User: The target is an SRPBCC family protein from Companilactobacillus: MSMYSRKRKFKATSEQIWDKITNPKDYSWRSNVPKVTIKNDRQYSEINSQTNSTETYTLVTQTKNESRALDIDHIDGTGRRTFELYHEDENTTTLKITEEFDAKNKFFQFSINRFFKKQLSIYLDDLDRALA

The starting nanobody, numbered sequentially along its chain, is: QVKLEESGGGSVQAGGSLRLSCAASGHDISDGDAGWFRQVPGKEREGVARITGGDDATWYADSVRDRFTISQDNAKNTVYLQMNSLKLEDTAIYYCTLDTGDDDWFSEDGLVWGQGTQVTVSS

This is the structural model for those sequences.
Amino acid sequence: MSMYSRKRKFKATSEQIWDKITNPKDYSWRSNVPKVTIKNDRQYSEINSQTNSTETYTLVTQTKNESRALDIDHIDGTGRRTFELYHEDENTTTLKITEEFDAKNKFFQFSINRFFKKQLSIYLDDLDRALA
Amino acid sequence: QVKLEESGGGSVQAGGSLRLSCAASGHDISDGDAGWFRQVPGKEREGVARITGGDDATWYADSVRDRFTISQDNAKNTVYLQMNSLKLEDTAIYYCTLDTGDDDWFSEDGLVWGQGTQVTVSS
């Protein structure tokens, strides 16, 4: 299992960020997610436009405006995504996203890690645009 | 068109060494992940070794760790597999692969494959 994270500071409140990251029905701001399917109030799936694969996210735990953890199920493996929000000042919040993924075929573990690094950067860039 | 051409296969006695080469054309190996698979007829393919084009990070299957070394020469656009301390169970068809990042999946079906080269280890 391999883990890495990305941090980004936003000129936004934790609530503004929280509302975006916890609402899978509003995915129009995501540049690489053409479809989201809601399974229930704890589970949804996304199609990635670059791979045409489906990632299924299941809510593990969350604390409003502070943290959120999702289990990841994918045809190529399983993982966990964690969001952490850190209040900096009245209108500034740092978001840290951590991804862990255990590939079924270890030959591809490094390639998958590189892919997730890129996807997190896209996610954060999309979020910047959505909050501006 | 991306093409991979393996060479260097052959017959060797157990304990011996071989060096496989894989010349790539149509894509720079520095822009992808090169690797080797092997297949014994009637069995599933097995990933053997992989090298990352950007930073030369490597991975090896447990069955070959410390005996095989993958490397690459970007100037020649060529990937190598140095196989030392060869065992009877290393007998297989060895395939060079390249992951160019253009496919939808991180799977064997998304790789570019060479034609394969036979390695035979005898006692």

Where do they meet?

Reply: Mainly along the target's helical stretch from Lys106 to Phe115, which is rich in phenylalanine. The nanobody's CDR2 and framework Phe37 cover one end, CDR3 lies against the other, and Asp33 in CDR1 pairs with target Arg114. All structures and effects here are computed by structure prediction, not measured. Each design edits the parent, the best nanobody so far.

User: What about glycine 35 to arginine in CDR1, with phenylalanine 106 to tyrosine in CDR3?

Reply: The design ranks lower. In the parent, Gly35 grazes target Phe107, while Phe106 rests against target Phe108, Ser111, Ile112 and Phe115. The variant has no reliable placement, so its contacts cannot explain the loss.

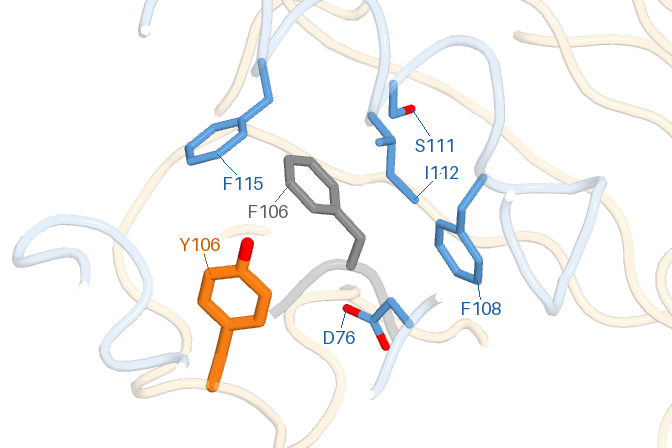
Phenylalanine 106 to tyrosine, overlaid on the parent's pose, with the old side chain gray, the new one orange, and target Phe108, Ile112 and Phe115 blue. Here and below, any dashes link polar atoms that lie close in one sampled model; the description keeps to bonds found in a majority of the models.

User: And phenylalanine 106 to tyrosine with serine 107 to asparagine, both in CDR3?

Reply: The score is essentially unchanged, so the parent stays. Tyr106 keeps target Ser111, Ile112 and Phe115 but loses Phe108, which the nanobody's residue 107 only brushes either way. Tyrosine seems tolerated, casting suspicion on the earlier Arg35.

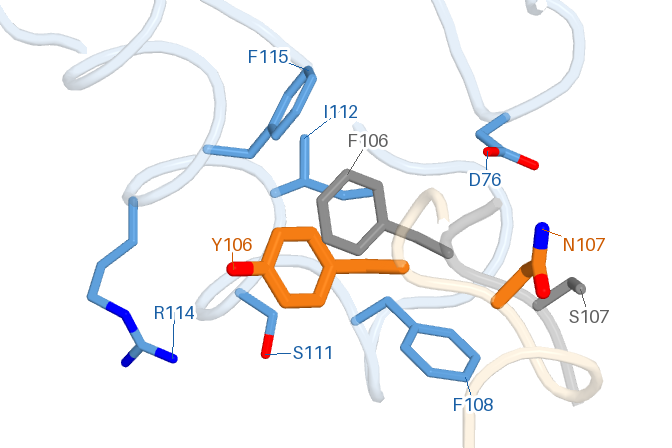
Phenylalanine 106 to tyrosine and serine 107 to asparagine, near target Phe108 and Phe115.

User: Aspartate 104 to asparagine and leucine 111 to aspartate, in CDR3?

Reply: Predicted binding is weaker, and the pose is uncertain. The parent's Asp104 hardly reaches target Thr51, but its Leu111 lies against target Phe108, where a charge would plausibly fit poorly.

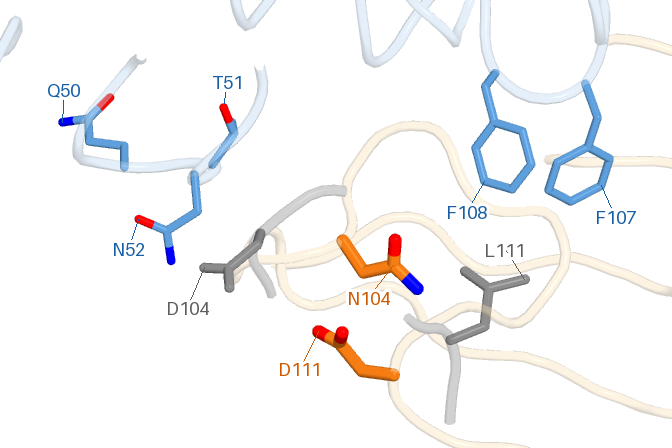
Aspartate 104 to asparagine and leucine 111 to aspartate, overlaid on the parent's pose near target Thr51 and Phe108.

User: Threonine 52 to arginine in CDR2, with tryptophan 105 to proline in CDR3?

Reply: This is a large predicted gain, and it becomes the parent. Arg52 meets target Phe110, as threonine does. Tryptophan has no consistent contact, whereas Pro105 nestles against target Thr51, Ser111, Ile112 and Phe115. The nanobody also adds a backbone hydrogen bond from Asp103 to target Gln50, and Phe37 reaches target Phe108. Proline's compact, rigid ring may reseat the loop, though neither edit is tested alone.

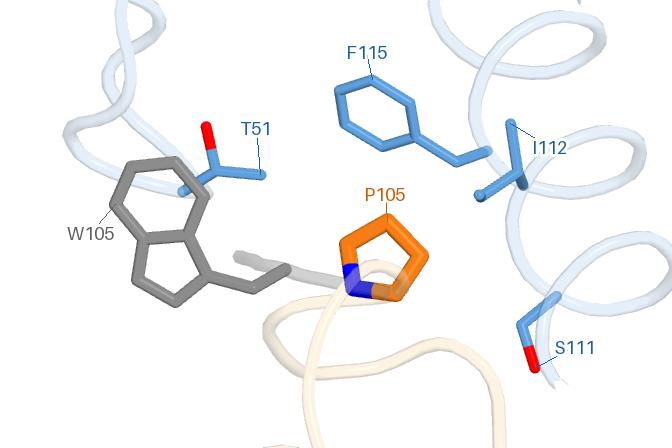
Tryptophan 105 to proline near target Thr51, Ile112 and Phe115, with the old binder overlaid on the new pose.

User: Glycine 35 to tyrosine in CDR1 and glycine 101 to serine in CDR3?

Reply: The calculation strongly disfavors them and finds no dependable pose. Gly35 skims target Phe107, and Gly101 skims target Gln50, Arg114 and Lys118. Both large replacements at 35 accompany losses, so room there may be limited.

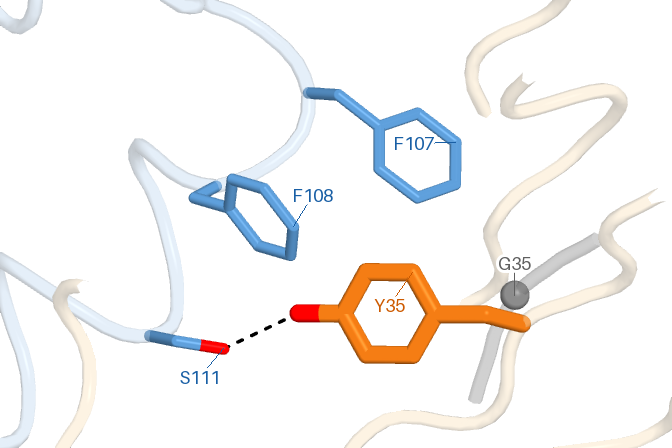
Glycine 35 to tyrosine, near target Phe107 and Phe108.

User: Alanine 57 to arginine and tryptophan 59 to tyrosine, in CDR2?

Reply: The design is inferior by the score. Arg57 lies against target Phe110, which alanine only grazes. Tyr59 keeps tryptophan's contacts with target Lys106 and Phe107 and adds Phe110. These added contacts leave the loss unexplained.

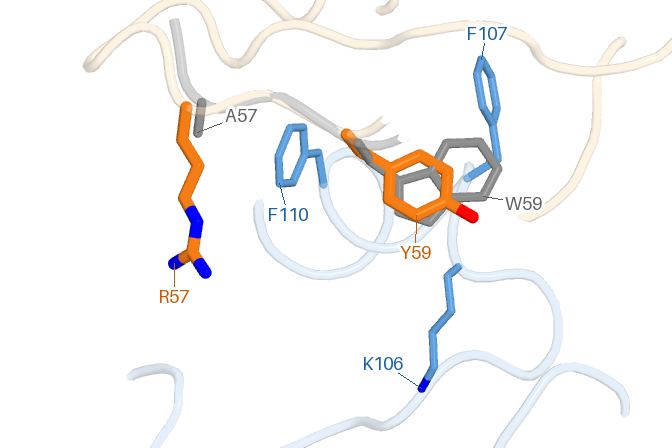
Alanine 57 to arginine and tryptophan 59 to tyrosine, near target Lys106, Phe107 and Phe110.

User: Threonine 97 to leucine and phenylalanine 106 to asparagine, in CDR3?

Reply: Predicted binding is much weaker, with no trustworthy pose. The parent's Thr97 just brushes target Phe107, but its Phe106 now sits among target Thr51, His74, Asp76, Phe101, Ile112 and Phe115. A small, polar asparagine probably cannot fill that space.

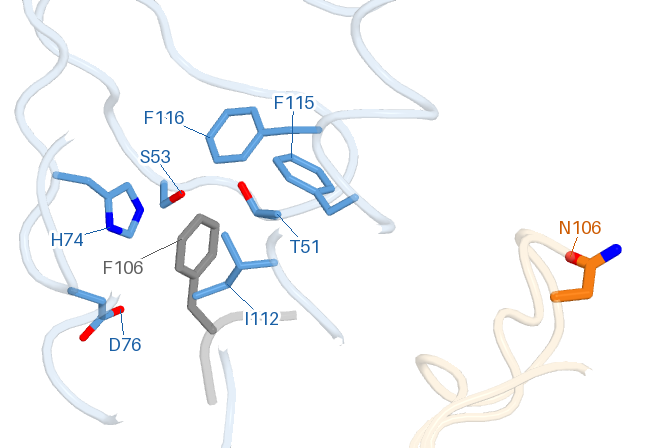
Phenylalanine 106 to asparagine, overlaid on the parent's pose near target His74, Asp76 and Ile112.

User: Isoleucine 51 to serine and tryptophan 59 to glutamine, in CDR2?

Reply: The design ranks far lower and cannot be placed reliably. Ile51 has little contact with target Phe110, though it may support the nanobody's fold. Glutamine removes the broad ring covering target Lys106 and Phe107. Either could matter.

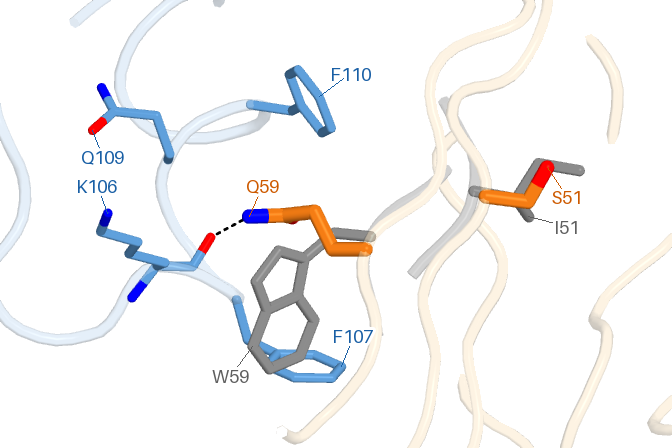
Isoleucine 51 to serine and tryptophan 59 to glutamine, near target Lys106, Phe107 and Phe110.

User: Aspartate 103 to glycine and serine 107 to lysine, in CDR3?

Reply: The calculation favors this pair, which is carried forward. Gly103 retains the hydrogen bond to target Gln50, since that uses the backbone. Where serine only skims target Phe108, Lys107 forms a salt bridge with target Asp76. The nanobody's Asp99 and Asp104 also settle against target Ser111 and Thr51, respectively. Less negative charge near that target aspartate may help.

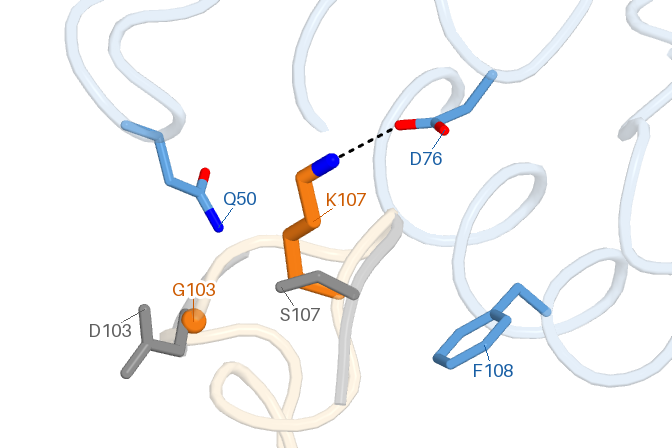
Aspartate 103 to glycine and serine 107 to lysine, near target Gln50 and Asp76.

User: Aspartate 99 to threonine and phenylalanine 106 to tyrosine, in CDR3?

Reply: This design is superior by the score and becomes the parent. Thr99 still touches target Ser111 but gives up aspartate's hydrogen bond. Tyr106 keeps phenylalanine's neighbors, target Thr51, His74, Asp76, Phe101 and Ile112, and its hydroxyl may suit that partly polar pocket. The nanobody's Lys107 loses its salt bridge, while its Asp31 and Asp102 gain bridges to target Arg114 and Lys118, respectively. Neither edit can take sole credit.

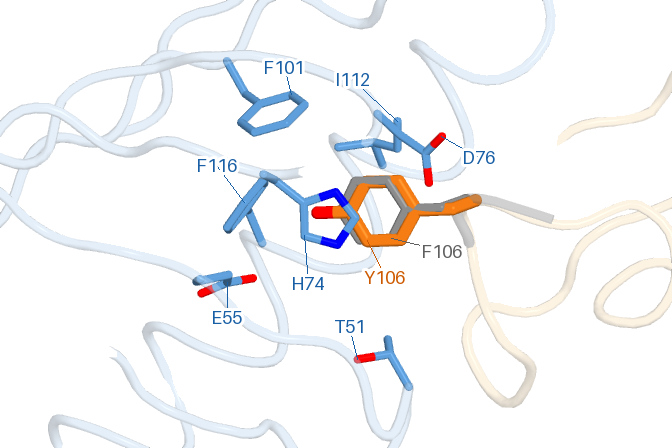
Phenylalanine 106 to tyrosine, near target His74, Asp76 and Phe101.

User: Arginine 50 to glutamine in CDR2, with threonine 97 to histidine in CDR3?

Reply: The result is a large predicted loss. Gln50 keeps arginine's contacts with target Phe107 and Phe110, including a hydrogen bond to the former's backbone, but loses the bond to target Ser111. His97 presses on target Phe107, which threonine only grazes, and the nanobody's Phe37 and Leu111 both leave target Phe108. Shorter reach at 50 or crowding at 97 could be responsible.

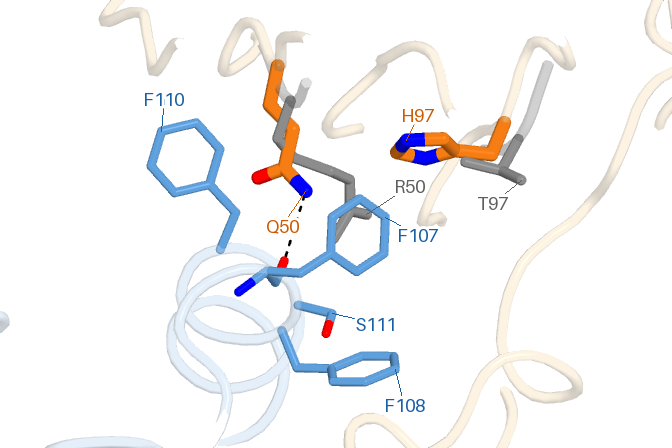
Arginine 50 to glutamine and threonine 97 to histidine, near target Phe107 and Ser111.

User: Proline 105 to alanine and leucine 111 to isoleucine, in CDR3?

Reply: These are far inferior by the score, and the pose is unresolved. Alanine would offer less surface to target Thr51, Ser111, Ile112 and Phe115 and loosen the loop. Isoleucine branches differently from leucine and may fit target Phe108 less well.

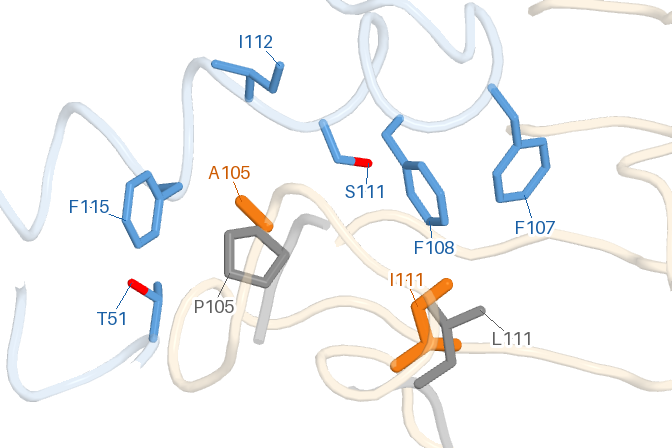
Proline 105 to alanine and leucine 111 to isoleucine, near target Phe108, Ile112 and Phe115.

User: Tryptophan 59 to tyrosine in CDR2, with tyrosine 106 to methionine in CDR3?

Reply: The design ranks much lower. Tyr59 again adds target Phe110. Met106 keeps target Asp76 and Ile112 but trades Thr51, His74 and Phe101 for Ala103 and Phe108. The nanobody's Pro105 loses target Thr51 and Ile112, and its Asp104 nears the like-charged target Asp76, although Lys107 regains its bridge. A ring at 106 may hold the loop in place, but Tyr59 is also suspect.

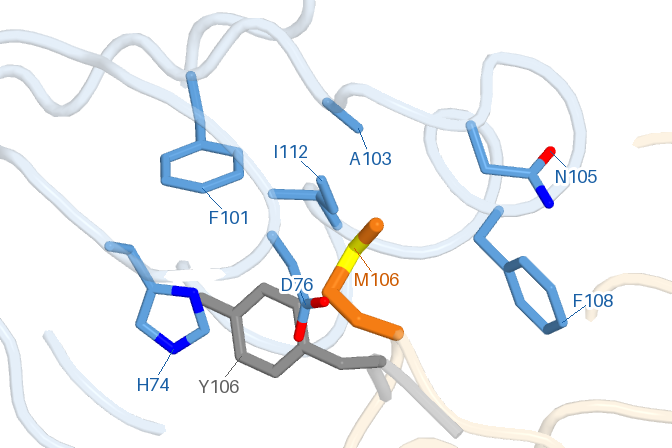
Tyrosine 106 to methionine, near target Asp76, Phe108 and Ile112.

User: Glycine 32 to arginine in CDR1 and glycine 101 to isoleucine in CDR3?

Reply: Predicted binding is far weaker. Ile101 preserves the backbone hydrogen bond to target Gln50, but Arg32 loses glycine's backbone bond to target Arg114. The nanobody's Asp31 loses its bridge to that arginine too, and Thr99 leaves target Ser111. The added bulk or positive charge may disturb this patch.

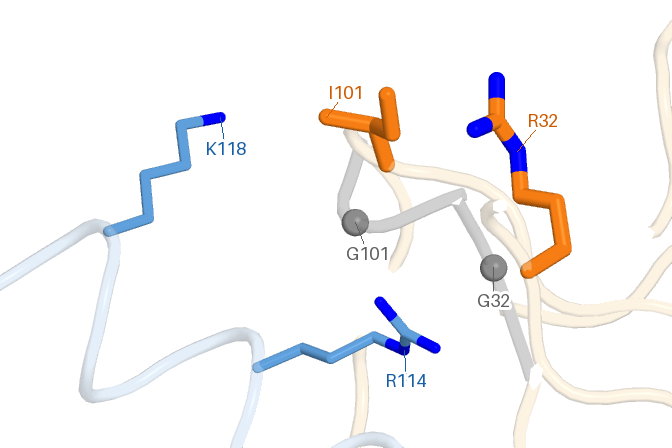
Glycine 32 to arginine and glycine 101 to isoleucine, near target Arg114 and Lys118.

User: Aspartate 104 to histidine and proline 105 to leucine, in CDR3?

Reply: They are heavily disfavored by the calculation, with no credible pose. Both parent residues touch target Thr51, and leucine, though hydrophobic, may lack the shape that seats proline against target Ile112 and Phe115.

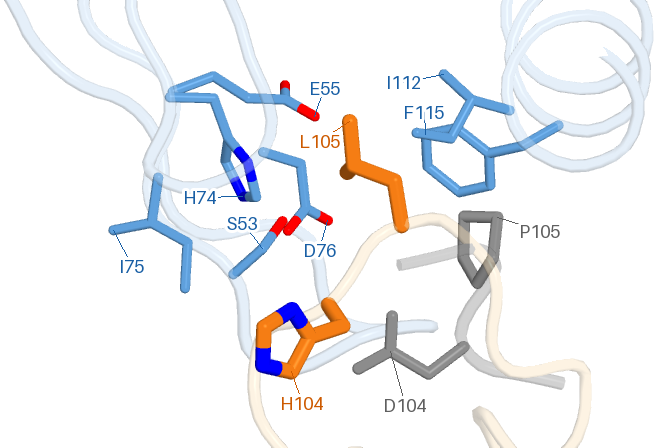
Aspartate 104 to histidine and proline 105 to leucine, near target Asp76, Ile112 and Phe115.

User: Glycine 32 to tryptophan in CDR1 and glycine 103 to phenylalanine in CDR3?

Reply: The predicted loss is large, and the placement is uncertain. These glycines make backbone hydrogen bonds to target Arg114 and Gln50, respectively. Bulky rings may obstruct that close approach.

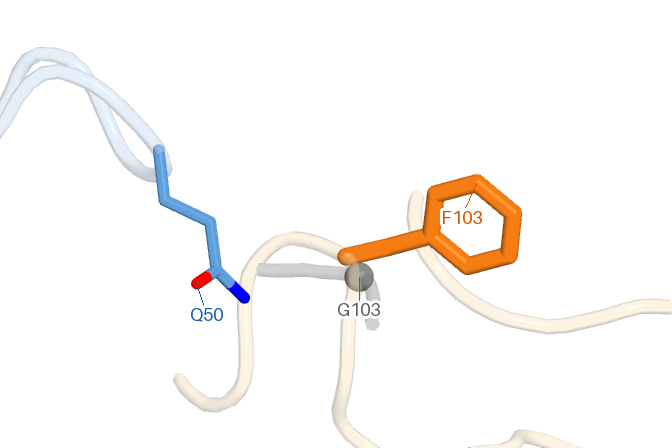
Glycine 103 to phenylalanine, near target Gln50.

User: Alanine 57 to leucine in CDR2 and leucine 111 to alanine in CDR3?

Reply: This pair ranks far lower. Leu57 gains firmer contact with target Phe110, but Ala111 lets go of target Phe108, which the nanobody's Glu108 now touches. Losing that hydrophobic cover is a plausible cause, though enlarging residue 57 also accompanies an earlier loss.

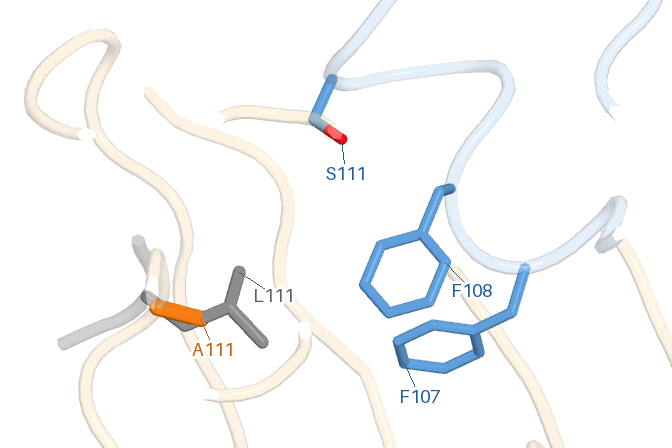
Leucine 111 to alanine, near target Phe107 and Phe108.

User: Aspartate 104 to asparagine and proline 105 to tryptophan, in CDR3?

Reply: Predicted binding is much weaker. Asn104 draws back from target Thr51. Trp105 keeps target Ser111 and Phe115 but exchanges Thr51 and Ile112 for Arg114. The nanobody loses the Asp31 and Asp102 salt bridges and Gly101's bond to target Gln50, suggesting that the large ring displaces the loop.

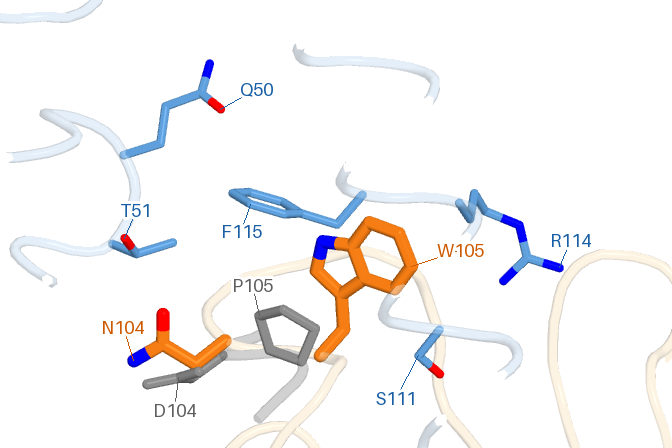
Aspartate 104 to asparagine and proline 105 to tryptophan near target Thr51, Arg114 and Phe115, with the old binder overlaid on the new pose.

User: Which design is best overall?

Reply: The parent carrying Arg52, Thr99, Gly103, Pro105, Tyr106 and Lys107, which ranks far above the start and has a confidently predicted interface: QVKLEESGGGSVQAGGSLRLSCAASGHDISDGDAGWFRQVPGKEREGVARIRGGDDATWYADSVRDRFTISQDNAKNTVYLQMNSLKLEDTAIYYCTLTTGDGDPYKEDGLVWGQGTQVTVSS

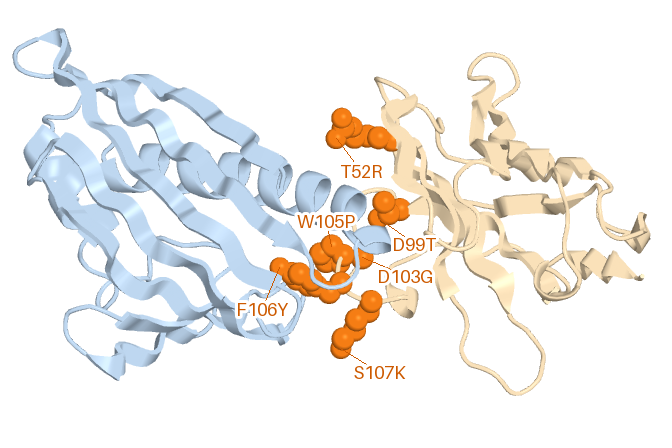
The final complex, with the target pale blue, the binder pale orange, and side chains that differ from the start as orange spheres.

User: What does this target want from a binder?

Reply: The predictions favor close cover of its helical phenylalanines. The nanobody's Phe37, Trp59 and Leu111 supply hydrophobic surface for target Phe107 and Phe108, while its long Arg50 and Arg52 lie against target Phe110, with Arg50 also making hydrogen bonds. In CDR3, they favor a compact proline at 105 against target Ile112 and Phe115, and an aromatic ring at 106 beside target His74 and Phe101. At the edge, the nanobody's Asp31, Asp33 and Asp102 complement target Arg114 and Lys118, and its backbone from 101 to 103 bonds to target Gln50.

The predictions disfavor designs that put bulk at the nanobody's glycines 32, 35, 101 or 103, remove the ring at 106, or replace Arg50, Trp59, Pro105 or Leu111. Because the edits come in pairs, each single-position preference remains an inference.